The target is small ribosomal subunit protein bS16 from Acidobacterium capsulatum.

Target sequence: MVMIRLARMGARKQPYYRIVVIEKRSARNGRSLEVVGTYNPRTNPASVELKRDRIDYWTGKGAQMSDRVAKLVQQNPAPAAA

Starting nanobody, numbered sequentially along its chain, as is the target: QWQLVESGGGLVQAGGSLRLSCTASGFTYPIYSMGWYRQTAGNEREWVAFILSSGTPDYADSVKGRFTISRDNAKNTVYLQMNSLKPEDTAVYYCATMTISDGKMRRYWGQGTPVTVSS

Predicted complex (target, then binder):
Amino acid sequence: MVMIRLARMGARKQPYYRIVVIEKRSARNGRSLEVVGTYNPRTNPASVELKRDRIDYWTGKGAQMSDRVAKLVQQNPAPAAA
Amino acid sequence: QWQLVESGGGLVQAGGSLRLSCTASGFTYPIYSMGWYRQTAGNEREWVAFILSSGTPDYADSVKGRFTISRDNAKNTVYLQMNSLKPEDTAVYYCATMTISDGKMRRYWGQGTPVTVSS
């Protein structure tokens, strides 16, 4: 099963997240397949970067998003198409 | 209430072509992706193709070069052109969409349209 979730990368008092695609086939902490974004809650406003085509690619193939990732995607809509 | 309306299925001889369409209506949240899956009896649904909001398509290896997906965003409609059909393509084809509502990812399925490819 492929899932898109947040992976905490920062120090204990300095949270920073990567948005990662993970396969949960065999292990609870499965290996990251791809980094598809970042989330830095420490900036003002919080910094969110989304690789939208990569997120769409994985979800189109059946990957699930965690609720936290889904919320970030919903709150940060794509710019108007050019 | 939301709907996914599929059409275009049927019976066709091997080597023939069919064009499936799926129109989405009544969704109150943005549709992030649209695509097609297929299912044979006793098996799980198999991904066939999807199209990104950017218009970029992708395909399962088993259909590359034979199937083409396209999207008409003004009509909320996705099309699957199926050429050079093989008996192995026989399945029920499902339209699928994904939205995010209330912070949760939700996936929606059409009723399915049967495709039979005879030799």

Everything said here about binding is inferred from computed structures, and neither the structures nor the outcomes have been measured.

## Positions 54 and 98

Can you tell me whether binding gets worse or better with the nanobody replacements S54->F in CDR2 and M98->Q in CDR3? Worse, the prediction says. Neither this variant nor the starting design settles into a reliable position on the target, so contacts cannot tell us why. The starting design remains our baseline.

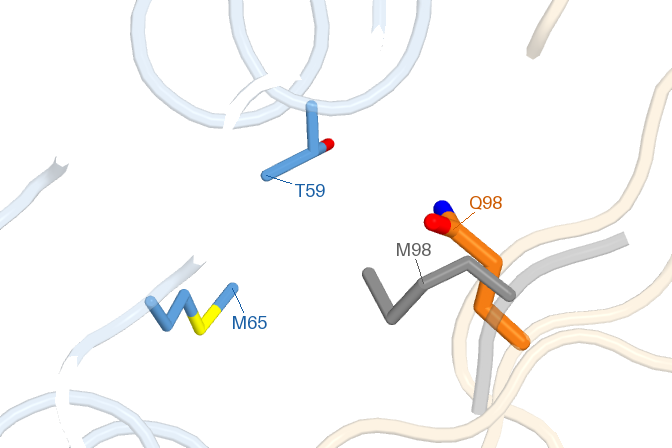
M98->Q near target T59 and M65, with the old side chain gray, the new one orange and the target's residues blue. Only one of the repeated predictions is pictured each time, with dashes for its possible hydrogen bonds; the text counts only contacts that most of the models share.

## Tryptophan at 33

Is binding impaired by S33->W in CDR1? Not at all; it is predicted to be greatly enhanced. With serine there is no convincing docking arrangement, whereas W33 lies against target D56, T59 and G60 and hydrogen bonds to T59. Glycine leaves an open patch on a helix, which plausibly suits a broad, flat ring. This variant becomes the baseline.

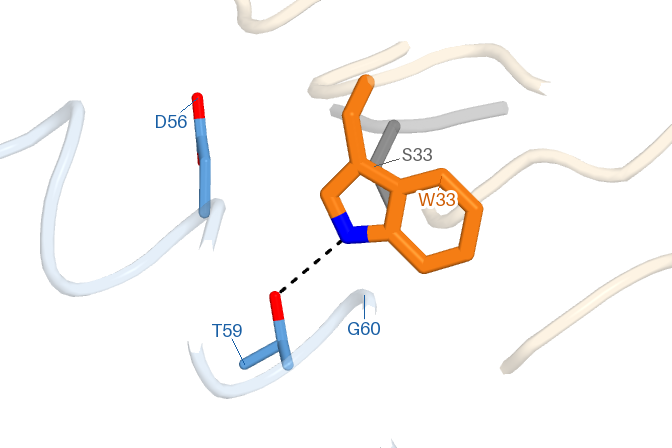
S33->W with target D56, T59 and G60.

## Positions 33, 98 and 103

Does a variant with W33->R, M98->V and G103->N lose or gain affinity? It loses a great deal of predicted affinity. In the baseline, W33 covers the target helix, M98 rests on target T59 and M65, and the backbone of G103 in CDR3 hydrogen bonds to target Q74. The variant cannot be placed reliably, and we cannot divide the blame among its replacements.

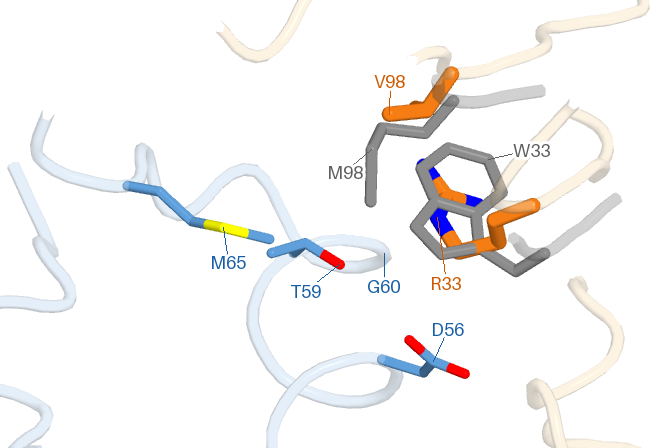
W33->R and M98->V beside target D56, T59, G60 and M65.

## Positions 54, 98 and 103

Would S54->D, M98->D and G103->Y make a stronger or a weaker candidate? Much weaker, as modelled. Binder position 54 loses its hydrogen bond to target D53, and position 98 goes from packing against target T59 and M65 to grazing T59. Binder S53 also lets go of target D56.

Y103 keeps the backbone bond to target Q74 and adds packing there and on K71, but that is not enough. Repulsion between the new aspartate at 54 and the acidic target helix may contribute.

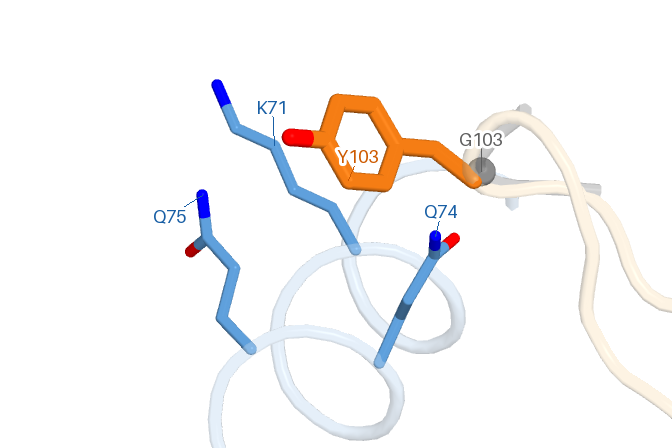
G103->Y with target K71, Q74 and Q75.

## Aspartates at 53 and 98

Does binding get worse or better with S53->D in CDR2 and M98->D? Far worse, by prediction, with no dependable placement. The baseline's S53 hydrogen bonds to target D56, and its M98 lies on target T59 and M65. One replacement would put acid beside acid and the other a charge in a greasy contact, so either could be responsible.

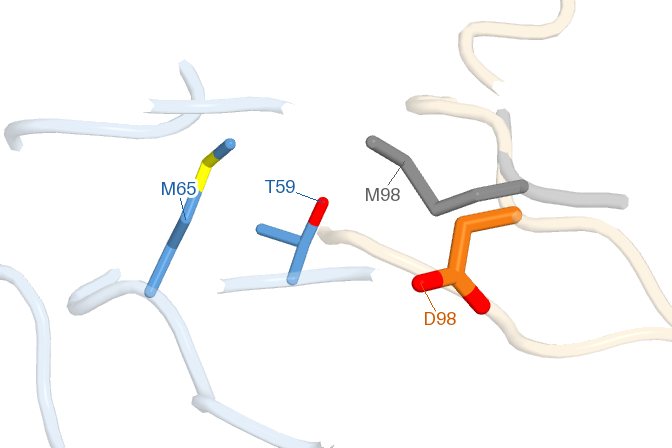
M98->D beside target T59 and M65.

## Positions 50 and 56

Is binding impaired by F50->V and T56->S, both in CDR2? No, the computed binding is enhanced. F50 presses against target Y57 and G60, while the smaller valine only brushes G60. Binder position 56 skims target D53 before and after. Nearby, binder D58 now packs against target Y57, and binder S53 loses its backbone bond to target D56. Perhaps less bulk lets CDR2 sit differently. We carry both replacements forward.

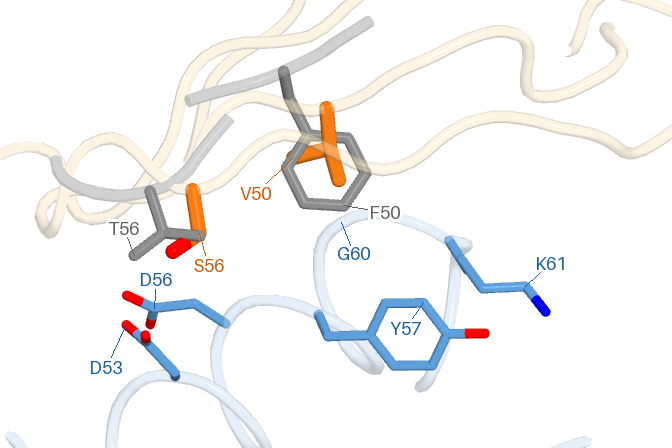
F50->V and T56->S with target D53, D56, Y57, G60 and K61.

## Phenylalanine at 50

Could you tell me whether V50->F alone loses or gains affinity relative to the baseline? It loses predicted affinity. The ring packs against target G60, which valine hardly reaches, and binder S53 regains its backbone bond to target D56. Those added contacts do not explain the loss, but the comparison does isolate a preference for valine, which we keep.

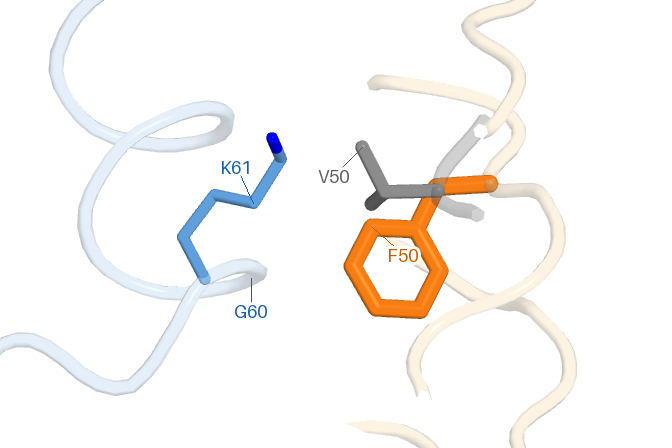
V50->F beside target G60 and K61.

## Positions 33, 56 and 98

Would W33->L, S56->T and M98->N give a stronger or a weaker candidate? Weaker, the prediction suggests. Of tryptophan's target partners D56, T59 and G60, leucine keeps only D56. N98 merely grazes target T59 and leaves M65, while position 56 still skims target D53. Binder I100 loses target M65 too. Thinner packing may outweigh the backbone hydrogen bonds gained by binder S53 and S54.

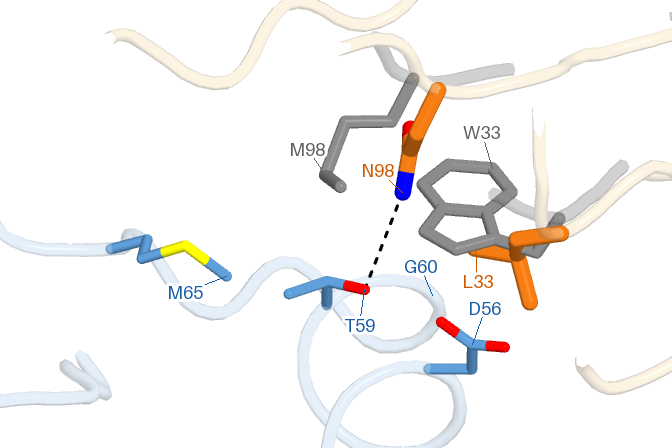
W33->L and M98->N with target D56, T59, G60 and M65.

## Threonine at 56

Does binding get worse or better with S56->T by itself? Most likely neither; the prediction is about the same. Both small hydroxyl side chains make only glancing contact with target D53, and binder S53 loses a hydrogen bond to target D56 at no evident cost. This points to valine as the source of the earlier paired gain. The baseline keeps S56.

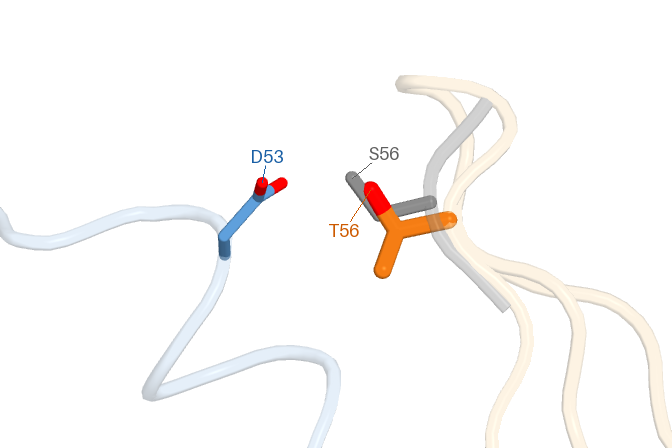
S56->T beside target D53.

## Threonine at 100

Is binding impaired by I100->T in CDR3? Yes, severely, as modelled. I100 nestles among target M65, A70, V73 and Q74, and its backbone hydrogen bonds to Q74. With threonine, no trustworthy complex emerges. Both side chains branch at the same carbon, but threonine is shorter and polar, so we can infer that this patch wants hydrophobic bulk.

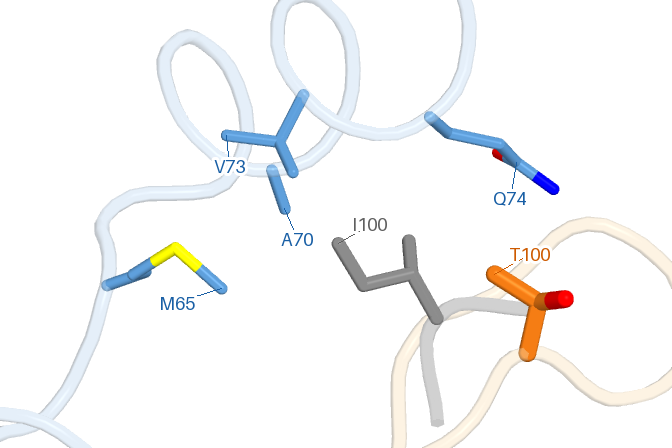
I100->T laid onto the earlier design's pose, with target M65, A70, V73 and Q74.

## Positions 52 and 107

Does the variant with L52->K in CDR2 and R107->W in CDR3 lose or gain affinity? It is expected to lose heavily, and its position on the target becomes uncertain. L52 ordinarily rests against target D53 and D56, while R107 hydrogen bonds to the backbone of target T59 and A63 and lies on G62. Tryptophan probably cannot reproduce arginine's spread of donors, though the lysine may also be at fault.

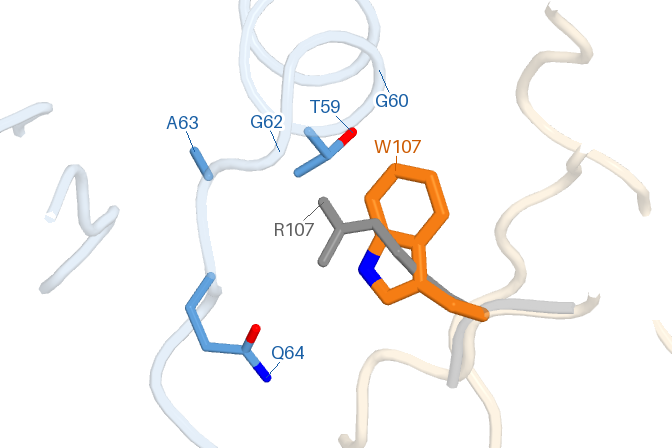
R107->W laid onto the earlier design's pose, with target T59, G60, G62, A63 and Q64.

## Positions 52, 53 and 104

Would L52->Y, S53->Y and K104->N make a stronger or a weaker candidate? Far weaker, by prediction, with no reliable docking. In the baseline, L52 packs against the target helix, S53 hydrogen bonds to target D56, and K104 in CDR3 forms a salt bridge with target D67. The rings may crowd the helix, and neutral asparagine cannot form a salt bridge, but these effects are not separated.

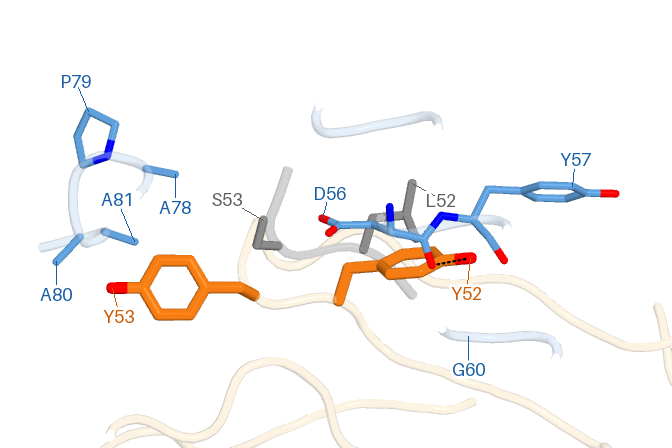
L52->Y and S53->Y with target residues including D56, Y57 and G60.

## Leucine at 33

Can you tell me whether binding gets worse or better with W33->L alone? Much worse, the computation says. Leucine reaches target D56 and T59 but gives up G60 and the hydrogen bond to T59. Binder M98 also loses target M65, and binder I100 its backbone bond to target Q74. New contacts from binder Y32 and S53 do not compensate. Tryptophan's breadth and ring NH appear hard to replace.

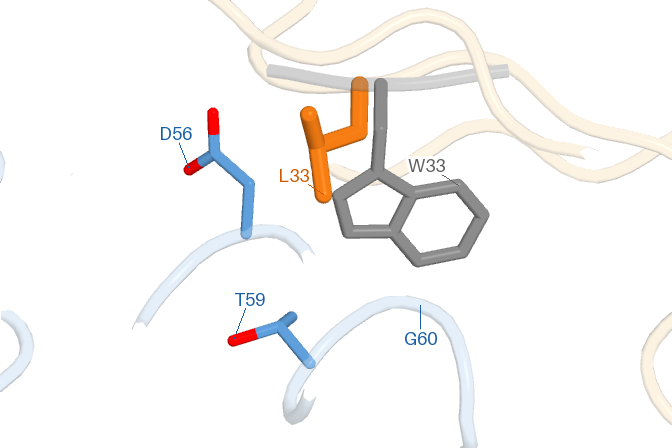
W33->L beside target D56, T59 and G60.

## Positions 32, 56 and 57

Is binding impaired by Y32->R in CDR1 together with S56->T and P57->T in CDR2? On the contrary, it is predicted to be enhanced. Y32 leans on target V73, whereas R32 lies against target D56 and forms a salt bridge with it. Binder T56 turns a glancing contact with target D53 into a hydrogen bond, and binder position 57 has no lasting target contact either way.

Binder V50 now packs against target G60 and binder D58 hydrogen bonds to target Y57, while binder S53 and M98 lose their links to target D56 and M65, respectively. Charge pairing is an attractive explanation, but the replacements arrive together, and all three enter the baseline.

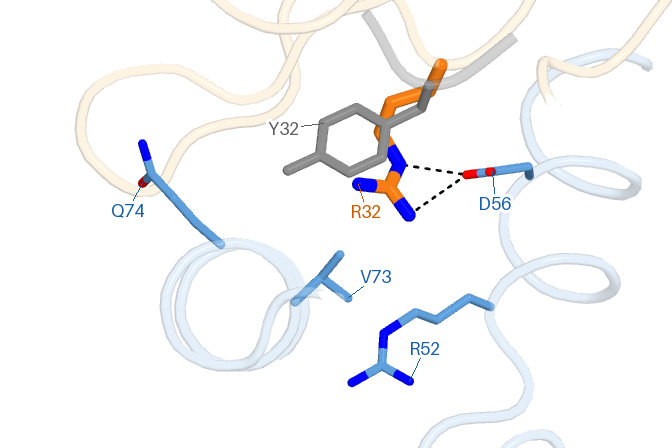
Y32->R with target R52, D56, V73 and Q74.

## Positions 33, 50 and 56

Does a variant with W33->F, V50->F and T56->S lose or gain affinity? It loses modelled affinity. F33 still covers target T59 and G60, but lacks the D56 contact and the hydrogen bond to T59. S56 no longer hydrogen bonds to target D53. F50 spreads beyond target G60 to Y57 and K61, yet, as before, more contact at this position does not come with a better prediction.

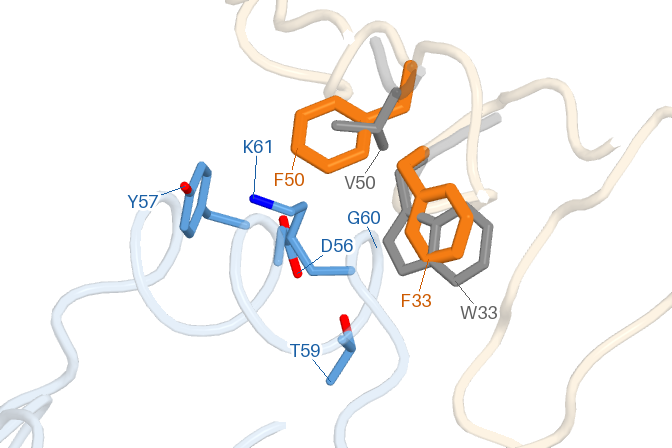
W33->F and V50->F with target D56, Y57, T59, G60 and K61.

## Tyrosines at 56 and 105

Would T56->Y and M105->Y give a stronger or a weaker candidate? Much weaker, as computed. In CDR3, Y105 retains methionine's packing against target T59, Q64 and M65 and adds a hydrogen bond to the A63 backbone. Y56 trades the bond to target D53 for packing against target Y57, and binder S54 loses its bond to D53 too. Abandoning that aspartate is a plausible cause, although neither tyrosine is tested alone.

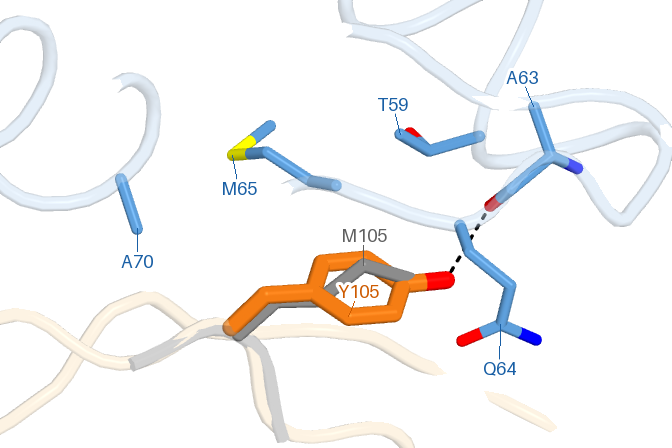
M105->Y with target T59, A63, Q64, M65 and A70.

## Tryptophan at 32

Does binding get worse or better with R32->W? Far worse, the prediction says. Tryptophan lies against target I55, D56 and V73, but the salt bridge to D56 is gone, and binder L52 and T56 lose their hold on target D53. This single replacement suggests that positive charge is worth more here than aromatic surface, so R32 stays.

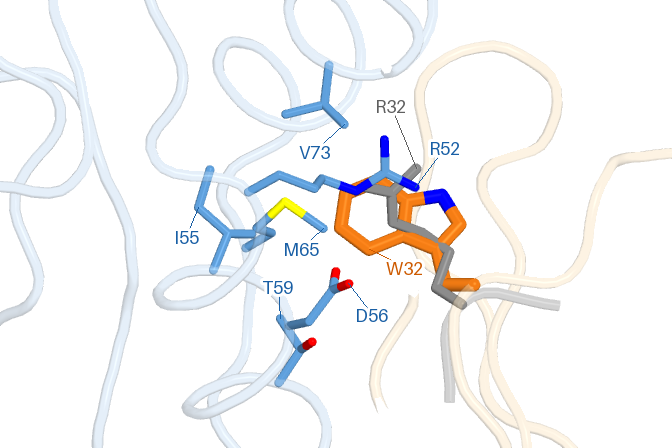
R32->W with target residues including I55, D56 and V73.

## Positions 29, 58 and 107

Is binding impaired by Y29->I, D58->T and R107->P? Yes, greatly, by prediction. Binder position 29 in CDR1 loses only a faint touch on target Q74. T58 in CDR2 still rests on target Y57, but without the hydrogen bond. Proline, which has no donor to offer, loses arginine's contacts with target T59, G62 and A63. Binder L52, S54 and T56 also release target D53, so the damage is widespread and may have several causes.

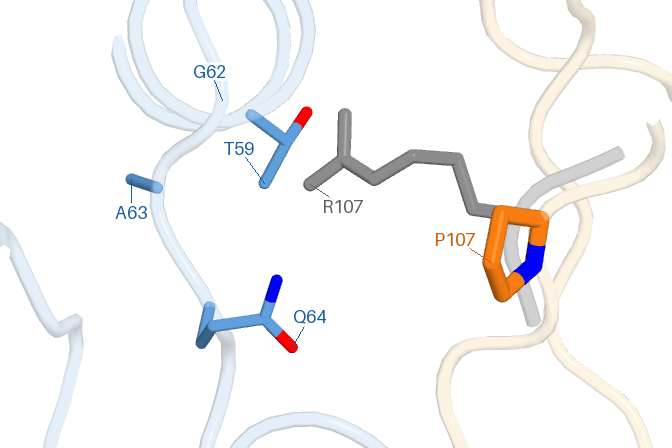
R107->P beside target T59, G62, A63 and Q64.

## Tryptophans at 98 and 103

Could you tell me whether M98->W with G103->W loses or gains affinity? It loses a lot of predicted affinity, and no credible placement remains. The baseline's M98 sits on target T59, and its G103 backbone hydrogen bonds to target Q74. Such large rings might crowd the interface or reshape CDR3, but there are no dependable new contacts to check this against. The baseline stands.

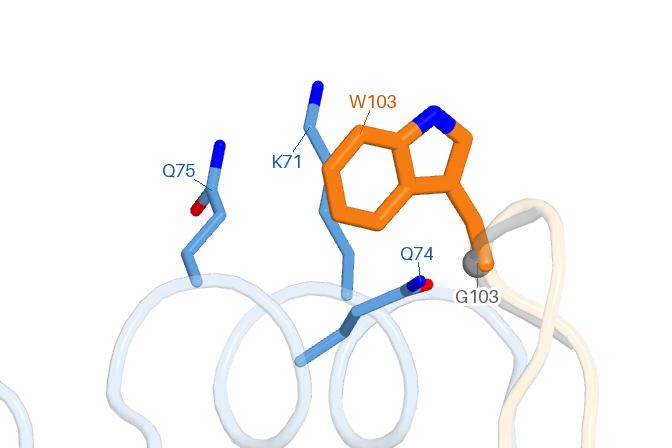
G103->W with target K71, Q74 and Q75.

## What does this target want?

The best design overall carries Y32->R, S33->W, F50->V and P57->T, with position 56 back at its original threonine. It is predicted to bind far better than the start, through a confidently modelled interface.

Its sequence: QWQLVESGGGLVQAGGSLRLSCTASGFTYPIRWMGWYRQTAGNEREWVAVILSSGTTDYADSVKGRFTISRDNAKNTVYLQMNSLKPEDTAVYYCATMTISDGKMRRYWGQGTPVTVSS

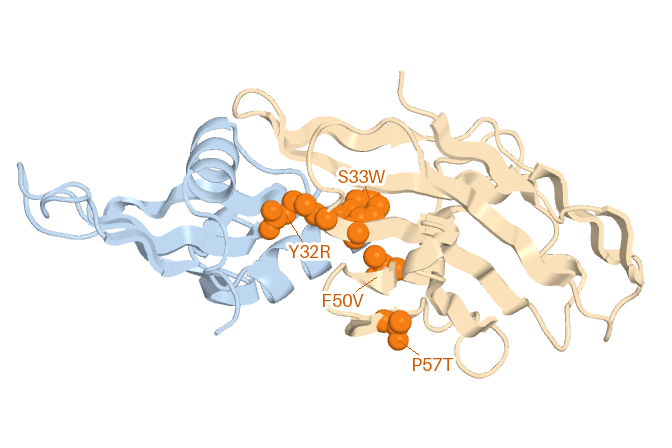
The whole final complex, with the target pale blue, the binder pale orange and the side chains that differ from the start as orange spheres.

The clearest preferences come from single replacements. The predictions favor tryptophan at binder position 33, covering target D56, T59 and G60, and arginine at 32, pairing with target D56. They favor hydrophobic isoleucine at 100 against target M65, A70 and V73, and compact valine over phenylalanine at 50.

With less certainty, because the evidence comes from combined replacements, they favor small hydroxyl side chains at binder 54 and 56 for target D53, leucine at 52 along the helix, and aspartate at 58 for target Y57. In CDR3 they favor methionines at 98 and 105 around target T59, glycine at 103 by target Q74, lysine at 104 for target D67, and arginine at 107 for the target backbone. Binder framework residues Y37 and W47 also meet the target around G60 to G62, but are never varied.

The predictions argue against shrinking binder W33, making position 100 polar or trading the salt bridge at 32 for a ring. More tentatively, they disfavor acids at binder 53, 54 or 98, and bulky aromatics that add contact at the expense of hydrogen bonds to the target's acidic helix.